# Designing a minibinder against a putative DNA-binding protein from Micrococcales

The binder covers a largely helical surface near the C-terminal end of this putative DNA-binding protein, where leucine, valine, alanine and methionine side chains lie among charged and polar ones.

Target sequence: MTAHEDPAVHANRRAQCELYGDTLEARLGAVRRAYGIPQRRLAQVLGVSAPMLSQLISARRVKMGNPLAYERMVELERRAGELARTDVETILGEVAAADITTTTQQRIRTGTAAPAVSGDEAAEMLSRGVDAEELRSAGDVLRASGAAPALLALIEAALGKGRNA

Starting binder, 63 residues: SGYSDEEVSFYGKSIKYYIHWIALNDPGSPIERRSFRRFLRNYLDFSEEEAEQVADFMDGLLQ

A model of the two together, with the target as the first chain:
């Protein structure tokens, strides 16, 4: 297996596994198979160039540098379960059209100092204000990366309050 | 607290995107205010004032 790969590419695949839980070849390949689409179509939906996507799949590039592209890949993985009842082009169109950055900017709070929040208040606040699937998505990423155990604990507490409510 | 559910949703999404960005680009880096503010400015195009407000929210959650 490694005999035909550049050692740098092999190391990059390991780095991808550490970052994403699997290689991007595996994750993006599964998305392509689930939706039945060619690679250039997937690049369009993710909002990346075809060369960039090729580099990610071949592990000549380790990281998806664009947060929207990563979020779109995750959304396609999540929504693959809907393919039994929703056609491919509807899902692809909705994922490609999602622009969370614009929606986020429209709701910026004006000029107020941050209030202090206890840990239990923070969990309750998140459970009320953030959809459980968004909390789970963030928690899954933090759990896989190990980067922020305190934030992961808060997200898990928020998810628990939703079940009890 | 002094945050509306709508503000929590908005700020929470920004934090979610930051978490995904860190995992992609600098895994193992601590989740911290300065890094988050830079992310908000450079990738979400927040103004300096907007980035400070959202970073204040995250700091408040993690106290």
């Amino acid at each position: 297996m490694t005999a035909h790969e550049d050692p740098a590419v092999h190391a990059n695949r390991r780095a991808q596994c550490e970052l994403y839980g699997d290689t991007l070849e595996a994750r993006l390949g599964a998305v392509r198979r689930a939706y039945g689409i060619p690679q250039r179509r997937l690049a369009q939906v993710l909002g990346v160039s075809a060369p960039m996507l090729s580099q990610l799949i071949s592990a000549r590039r380790v990281k998806m540098g664009n947060p929207l592209a990563y979020e779109r890949m995750v959304e396609l993985e999540r929504r693959a379960g809907e393919l039994a009842r929703t056609d491919v082009e509807t899902i692809l169109g909705e994922v490609a059209a999602a622009d969370i950055t614009t929606t986020t900017q429209q709701r910026i709070r004006t000029g107020t100092a941050a209030p202090a929040v206890s840990g239990d208040e923070a969990a309750e606040m998140l459970s009320r204000g953030v959809d459980a699937e968004e909390l789970r998505s963030a928690g899954d990423v933090l759990r896989a990366s190990g980067a922020a155990p305190a934030l992961l604990a808060l997200i898990e507490a928020a998810l628990g309050k939703g079940r009890n409510a | 607290s002094g945050y509306s559910d709508e503000e929590v949703s908005f700020y929470g999404k920004s934090i979610k995107y930051y978490i995904h960005w860190i995992a992609l680009n600098d895994p193992g880096s601590p989740i911290e205010r300065r890094s988050f503010r830079r992310f908000l400015r450079n990738y979400l195009d927040f103004s300096e004032e907007e980035a400070e407000q959202v970073a204040d929210f995250m700091d408040g959650l993690l106290q």

The binder meets this surface mainly through its first and third helices. Each candidate makes one replacement in the best design so far and is compared with that design. All structures and binding outcomes here are computational predictions, not measurements.

## Candidate 1: F10E

F10E probably impairs binding, according to the prediction. Phe10, in the binder's first helix, rests against Arg107 and Ile108 of the target. Glutamate trades that broad nonpolar face for a charge, and the variant cannot be placed on the target with confidence. Lost packing is one possible cause. We keep the starting design.

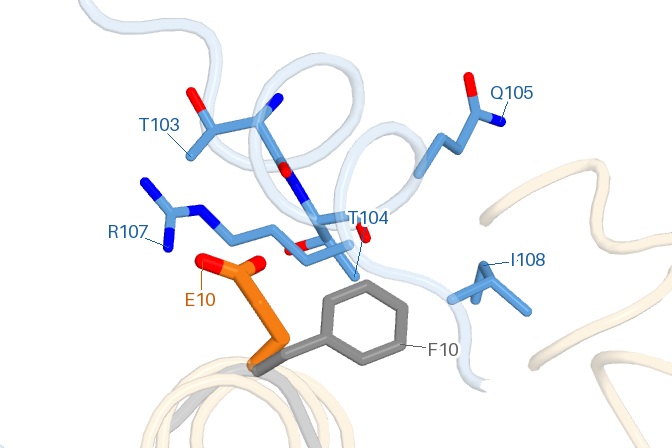
F10E overlaid on the earlier pose near target Arg107 and Ile108, with the old side chain gray, the new one orange and target residues blue. Each close-up shows one of several predicted models, with close polar atoms joined by dashes; the text goes by what most predictions agree on, which may be fewer bonds.

## Candidate 2: E6S

Predicted binding after E6S is essentially unchanged. Neither glutamate nor serine at this first-helix position holds a steady target contact. Elsewhere, binder Tyr17 gains a hydrogen bond to target Glu71, while binder Asp56 leaves target Ala114. With no net benefit, Glu6 stays.

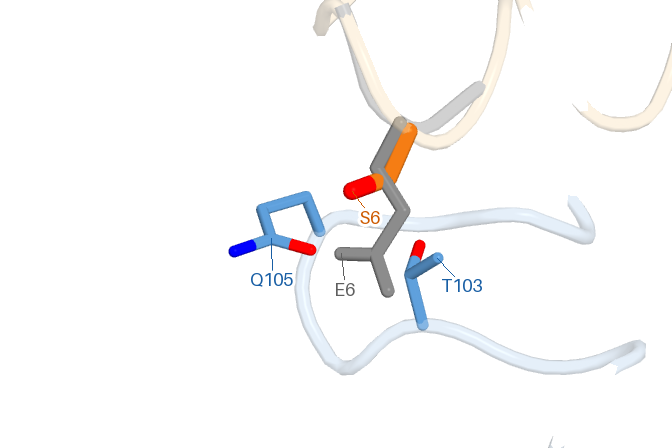
E6S, with target Thr103 and Gln105.

## Candidate 3: D5F

D5F appears detrimental to predicted binding. Asp5, early in the binder's first helix, forms a salt bridge with target Arg128. Phenylalanine has no charge to offer the arginine, which may be why no reliable pose emerges. We retain the aspartate.

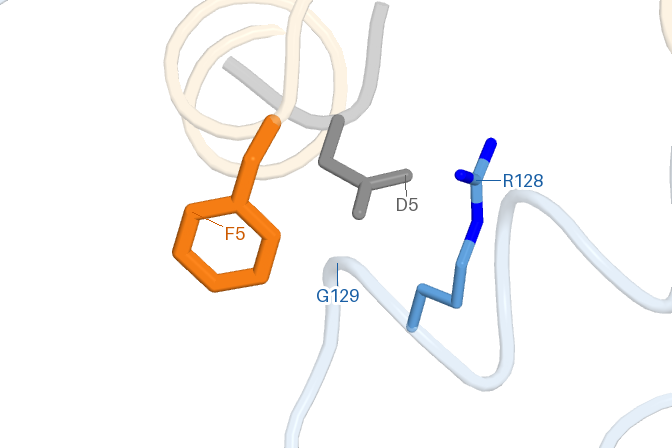
D5F, with target Arg128 and Gly129.

## Candidate 4: I22W

With I22W introduced, the predicted affinity rises. Ile22, late in the binder's first helix, has no steady partner, whereas tryptophan lies against target Ser145 and Ala147. The larger indole presumably reaches small residues that isoleucine cannot. Binder Ile19 also picks up target Ala138, although binder His20 loses its packing against target Val141. This becomes the best design so far.

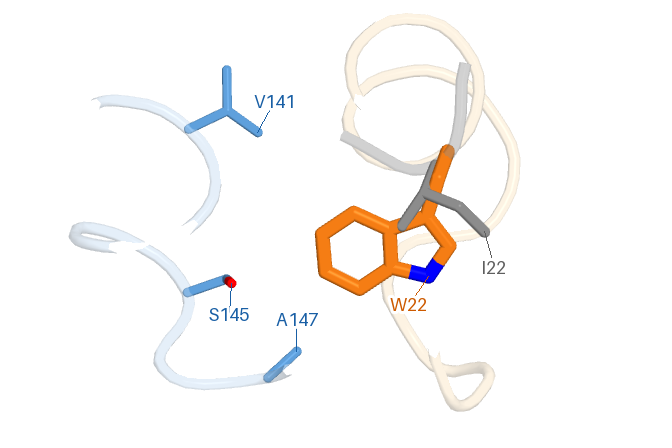
I22W, with target Val141, Ser145 and Ala147.

## Candidate 5: V54A

V54A is predicted to weaken binding. Val54, in the binder's third helix, only grazes target Ile108, yet the alanine variant has no dependable pose. So light a contact hardly explains the loss; the valine may also support the binder's own fold. It stays.

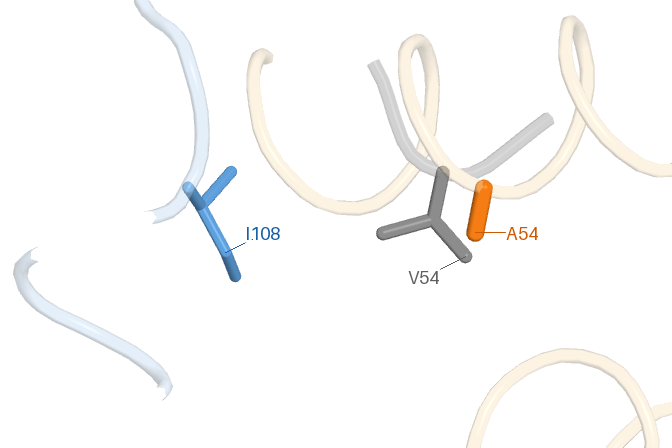
V54A overlaid on the earlier pose, with target Ile108.

## Candidate 6: K16P

Modelled binding after K16P is greatly improved. Lys16, midway along the binder's first helix, lies against target Glu134 and forms a salt bridge with it. Proline gives up that bridge and merely brushes target Val130, Glu134 and Ala138. The pose shifts: binder Ile15 now meets target Leu151, while binder Gln53 and Leu61 lose their packing against target Ile108 and Leu126, respectively.

Proline lacks a backbone amide hydrogen and usually disturbs a helix. Here its compact ring, or a local bend, may let the helix seat more favorably on the nonpolar surface. We carry K16P forward alongside I22W.

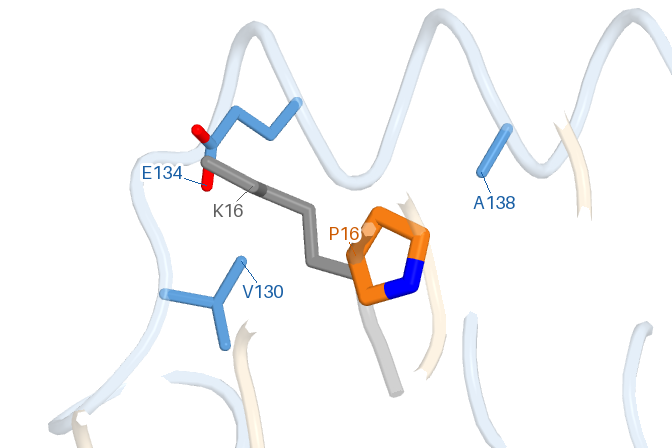
K16P, with target Val130, Glu134 and Ala138.

## Candidate 7: D5F

D5F, now in the Pro16 background, appears severely detrimental to predicted binding. Binder Asp5 still pairs with target Arg128, and substituting the uncharged ring again leaves the binder's placement uncertain. A loss in both backgrounds suggests that this salt bridge matters, and Asp5 remains.

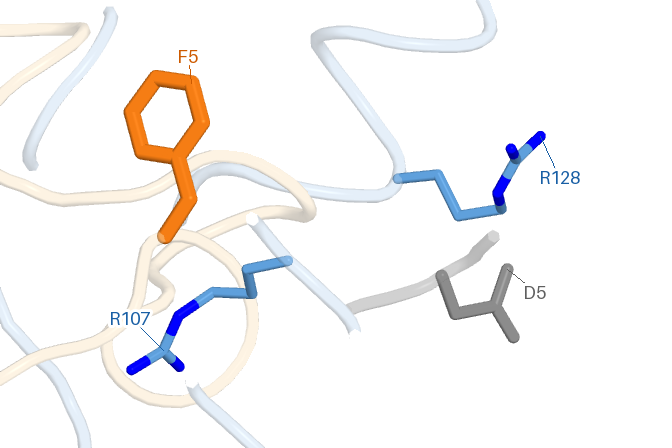
D5F overlaid on the earlier pose, with target Arg107 and Arg128.

## Candidate 8: L24E

With L24E introduced, the computed affinity holds steady. Binder Leu24, toward the end of the first helix, touches Ala8 near the target's N-terminus. Glutamate finds no lasting partner and the pose moves, so that outlying contact seems dispensable. The replacement is not adopted.

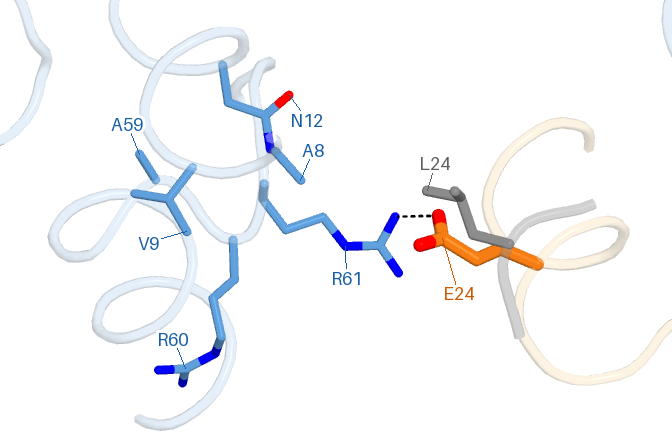
L24E, with target Ala8, Val9, Asn12, Ala59, Arg60 and Arg61.

## Candidate 9: F10E

F10E, applied to the current design, is predicted to impair binding severely. By now binder Phe10 has no steady target contact, and glutamate makes none either. The pose shifts, bringing binder Pro16 against target Val130. The contacts do not explain this loss, so packing against the target cannot be the whole story at position 10. The ring may help organize the binder itself, and we keep it.

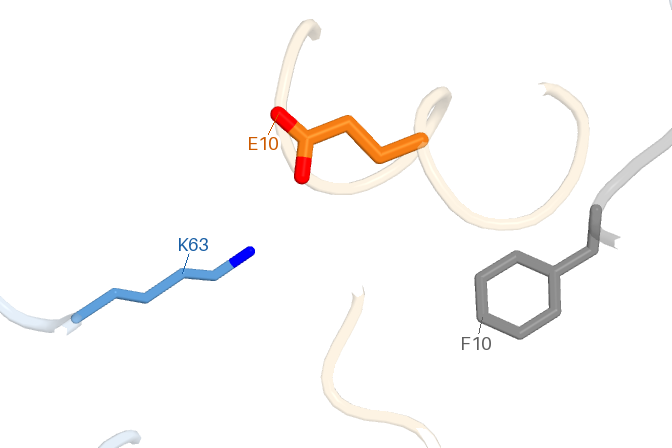
F10E, with the old binder overlaid on the new pose, near target Lys63.

## Candidate 10: Y11E

Predicted binding after Y11E is sharply reduced. Tyr11, in the binder's first helix, makes only glancing contact with target Arg107. Glutamate might in principle pair with an arginine, but no trustworthy pose results. Losing the aromatic bulk or adding a charge could be responsible. Tyr11 stays.

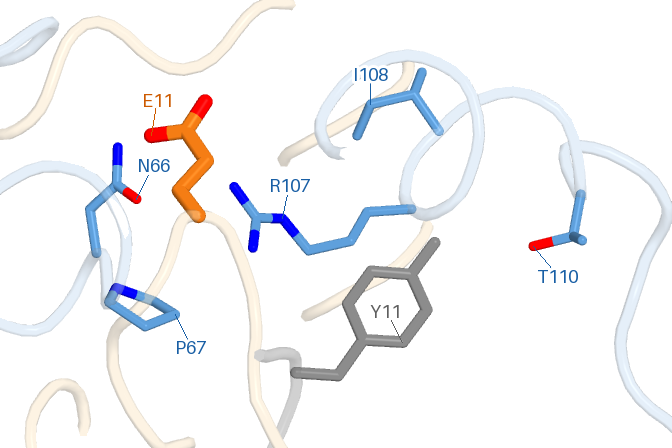
Y11E overlaid on the earlier pose, with target Asn66, Pro67, Arg107, Ile108 and Thr110.

## Candidate 11: Y11F

Y11F appears inconsequential for predicted binding. Removing only the hydroxyl shifts the pose and ends the faint contact with target Arg107. Set beside the glutamate result, this suggests that the ring is what counts, perhaps for packing within the binder. With nothing gained, we leave the tyrosine.

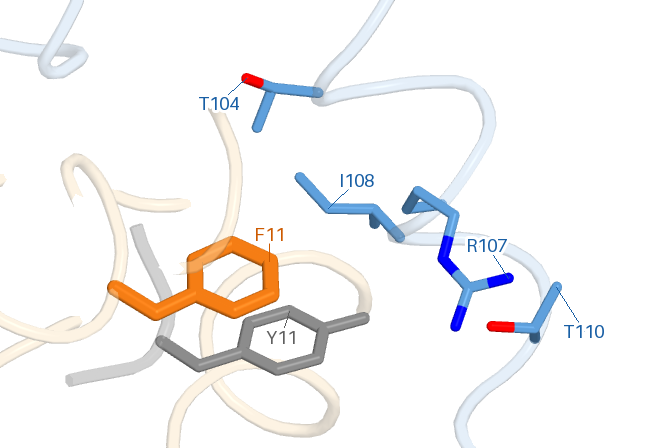
Y11F, with target Thr104, Arg107, Ile108 and Thr110.

## Candidate 12: G60F

With G60F introduced, the modelled affinity rises. Gly60, near the end of the binder's third helix, scarcely reaches target Val117. In an adjusted pose, phenylalanine sits against both Val117 and Met125 of the target. It plausibly covers nonpolar surface that glycine leaves open, and it is also better suited to a helix. G60F joins I22W and K16P in the best design so far.

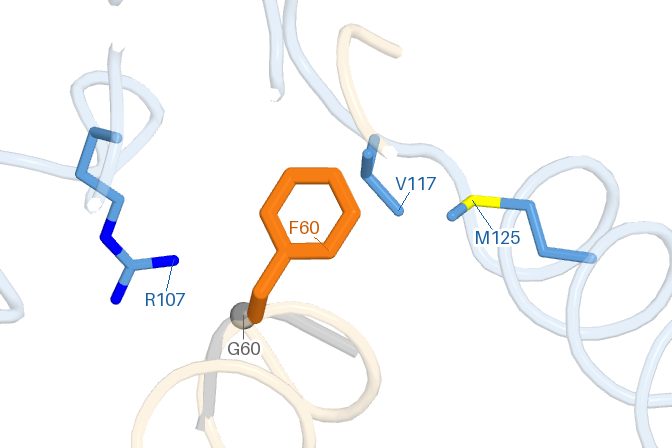
G60F, with target Arg107, Val117 and Met125.

## Candidate 13: Q63E

Q63E is expected to impair binding. Gln63, the binder's C-terminal residue, lightly touches target Val117. Glutamate skims both Ala116 and Val117, and the pose shifts to bring binder Pro16 against target Val130. These small changes offer no clear explanation, though extra charge beside a nonpolar stretch may be unfavorable. We keep glutamine.

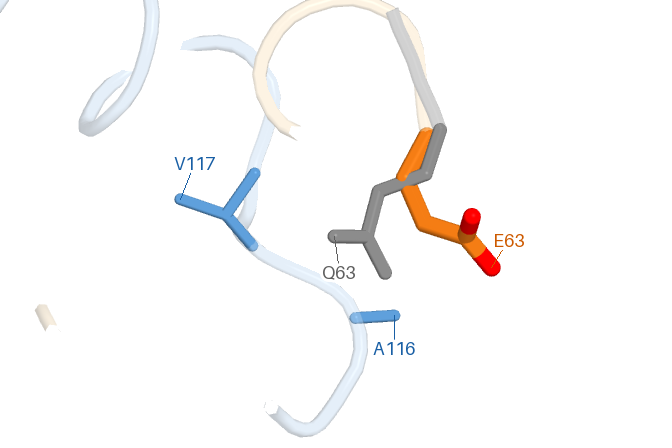
Q63E, with target Ala116 and Val117.

## Candidate 14: R37K

Computed binding after R37K is about the same. Position 37 lies in the binder's second helix, and neither side chain engages the target steadily. The pose shifts, but exchanging one positive residue for another away from the interface seems to matter little. Arg37 remains.

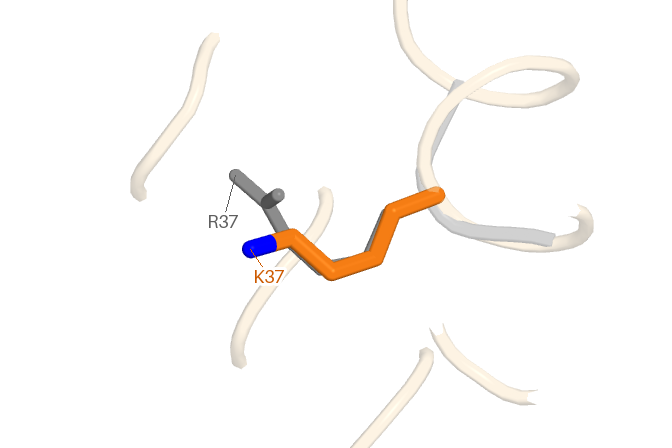
R37K, with no target residue close enough to be drawn.

## Candidate 15: Y3R

Y3R appears highly detrimental to predicted binding. Tyr3, in the binder's N-terminal loop, lies against target Met125. Arginine keeps that contact in a shifted pose, and binder Glu7 gains one with target Ile108. Contacts alone therefore do not account for the loss. An aromatic ring probably suits methionine better than a flexible, charged chain does, and the target's nearby arginines may repel the new charge. We retain Tyr3.

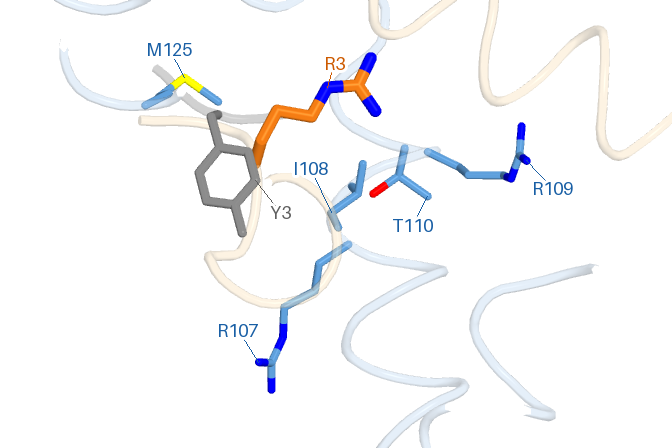
Y3R, with target Arg107, Ile108, Arg109, Thr110 and Met125.

## Candidate 16: I19V

With I19V introduced, the predicted affinity barely changes. Ile19, in the binder's first helix, nestles among target Ala138, Val141, Leu142 and Leu151. The shorter valine loses Leu151 but keeps the rest. As the pose shifts, binder Met58 takes up Leu151 and binder Pro16 meets target Val130, which may compensate. Isoleucine stays.

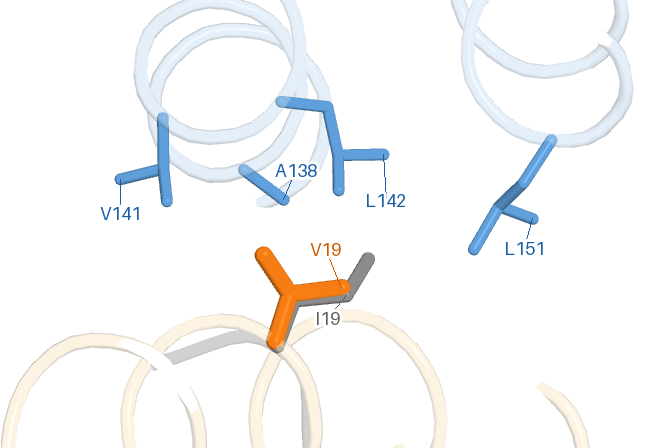
I19V, with target Ala138, Val141, Leu142 and Leu151.

## Candidate 17: I19W

I19W is predicted to impair binding drastically. Where isoleucine fits the target's patch of Ala138, Val141, Leu142 and Leu151, tryptophan yields no convincing pose. Since valine is tolerated, the likely problem is size: the rigid indole may not fit between the helices. We keep Ile19.

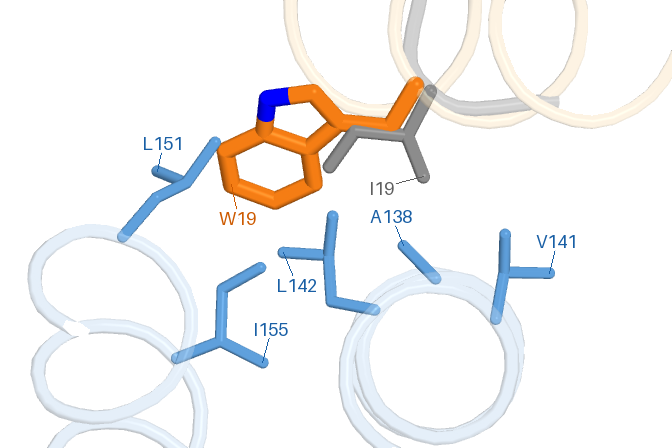
I19W overlaid on the earlier pose, with target Ala138, Val141, Leu142, Leu151 and Ile155.

## Candidate 18: P16K

Modelled binding after P16K is greatly reduced. Binder Pro16 now rests against target Glu134. Restoring lysine recovers the salt bridge there and packing against target Ala138, and the shifted pose returns binder Leu61 to target Leu126. However, binder Ile15, His20 and Leu62 lose their packing against target Leu151, Ser137 and Leu154, respectively. This supports the inference that the seating proline allows is worth more than the charge pair. Pro16 stays.

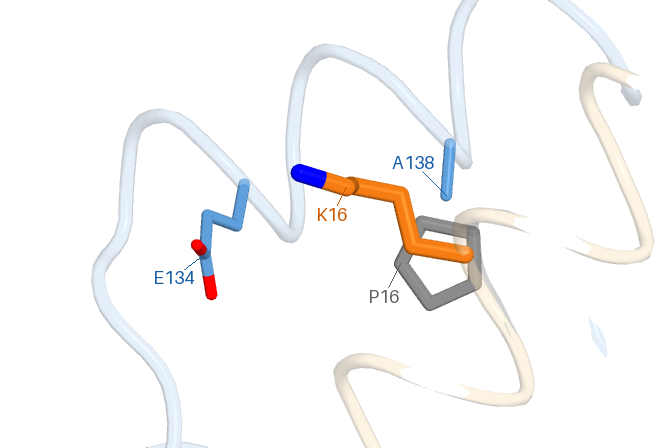
P16K, with target Glu134 and Ala138.

## What the predictions favor on this target

The best design overall carries K16P, I22W and G60F. Its interface is modelled with confidence, and it is predicted to bind far better than the starting design.

Final binder: SGYSDEEVSFYGKSIPYYIHWWALNDPGSPIERRSFRRFLRNYLDFSEEEAEQVADFMDFLLQ

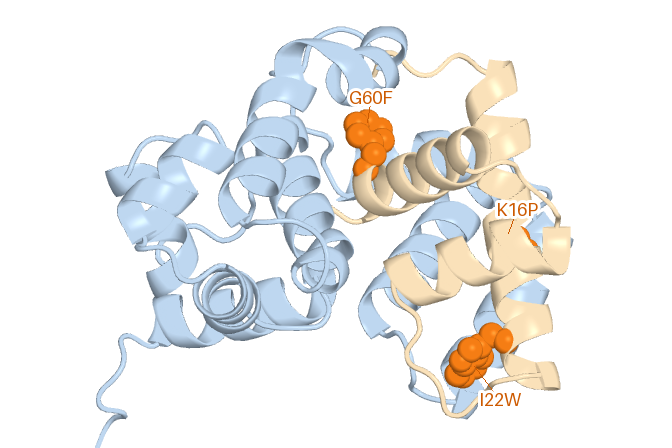
The whole final complex, with the target pale blue, the binder pale orange and side chains that differ from the start shown as orange spheres.

The predictions favor nonpolar coverage of two neighboring target patches. At the one formed by Ala138, Val141, Leu142 and Leu151, binder position 19 wants a branched aliphatic side chain, isoleucine or valine. Binder Ile15 and Leu62 also cover target Leu151, and tryptophan at binder position 22 extends the interface to target Ser145 and Ala147. At the patch around target Met125, aromatic rings are favored at binder positions 3 and 60. Binder Val8 and Leu61 pack there too, though neither was varied.

Polar contacts need individual judgment. Aspartate at binder position 5 is favored opposite target Arg128, and the hydrogen bond from binder His20 to target Ser137 is present in both the starting and final models. Opposite target Glu134, however, proline at binder position 16 is strongly preferred to a salt-bridging lysine.

The predictions argue against tryptophan at binder position 19, arginine at 3, phenylalanine at 5 and glutamate at 63. They also favor keeping aromatic rings at 10 and 11, where glutamate is costly, and valine over alanine at 54, even though these binder residues make little direct contact with the target.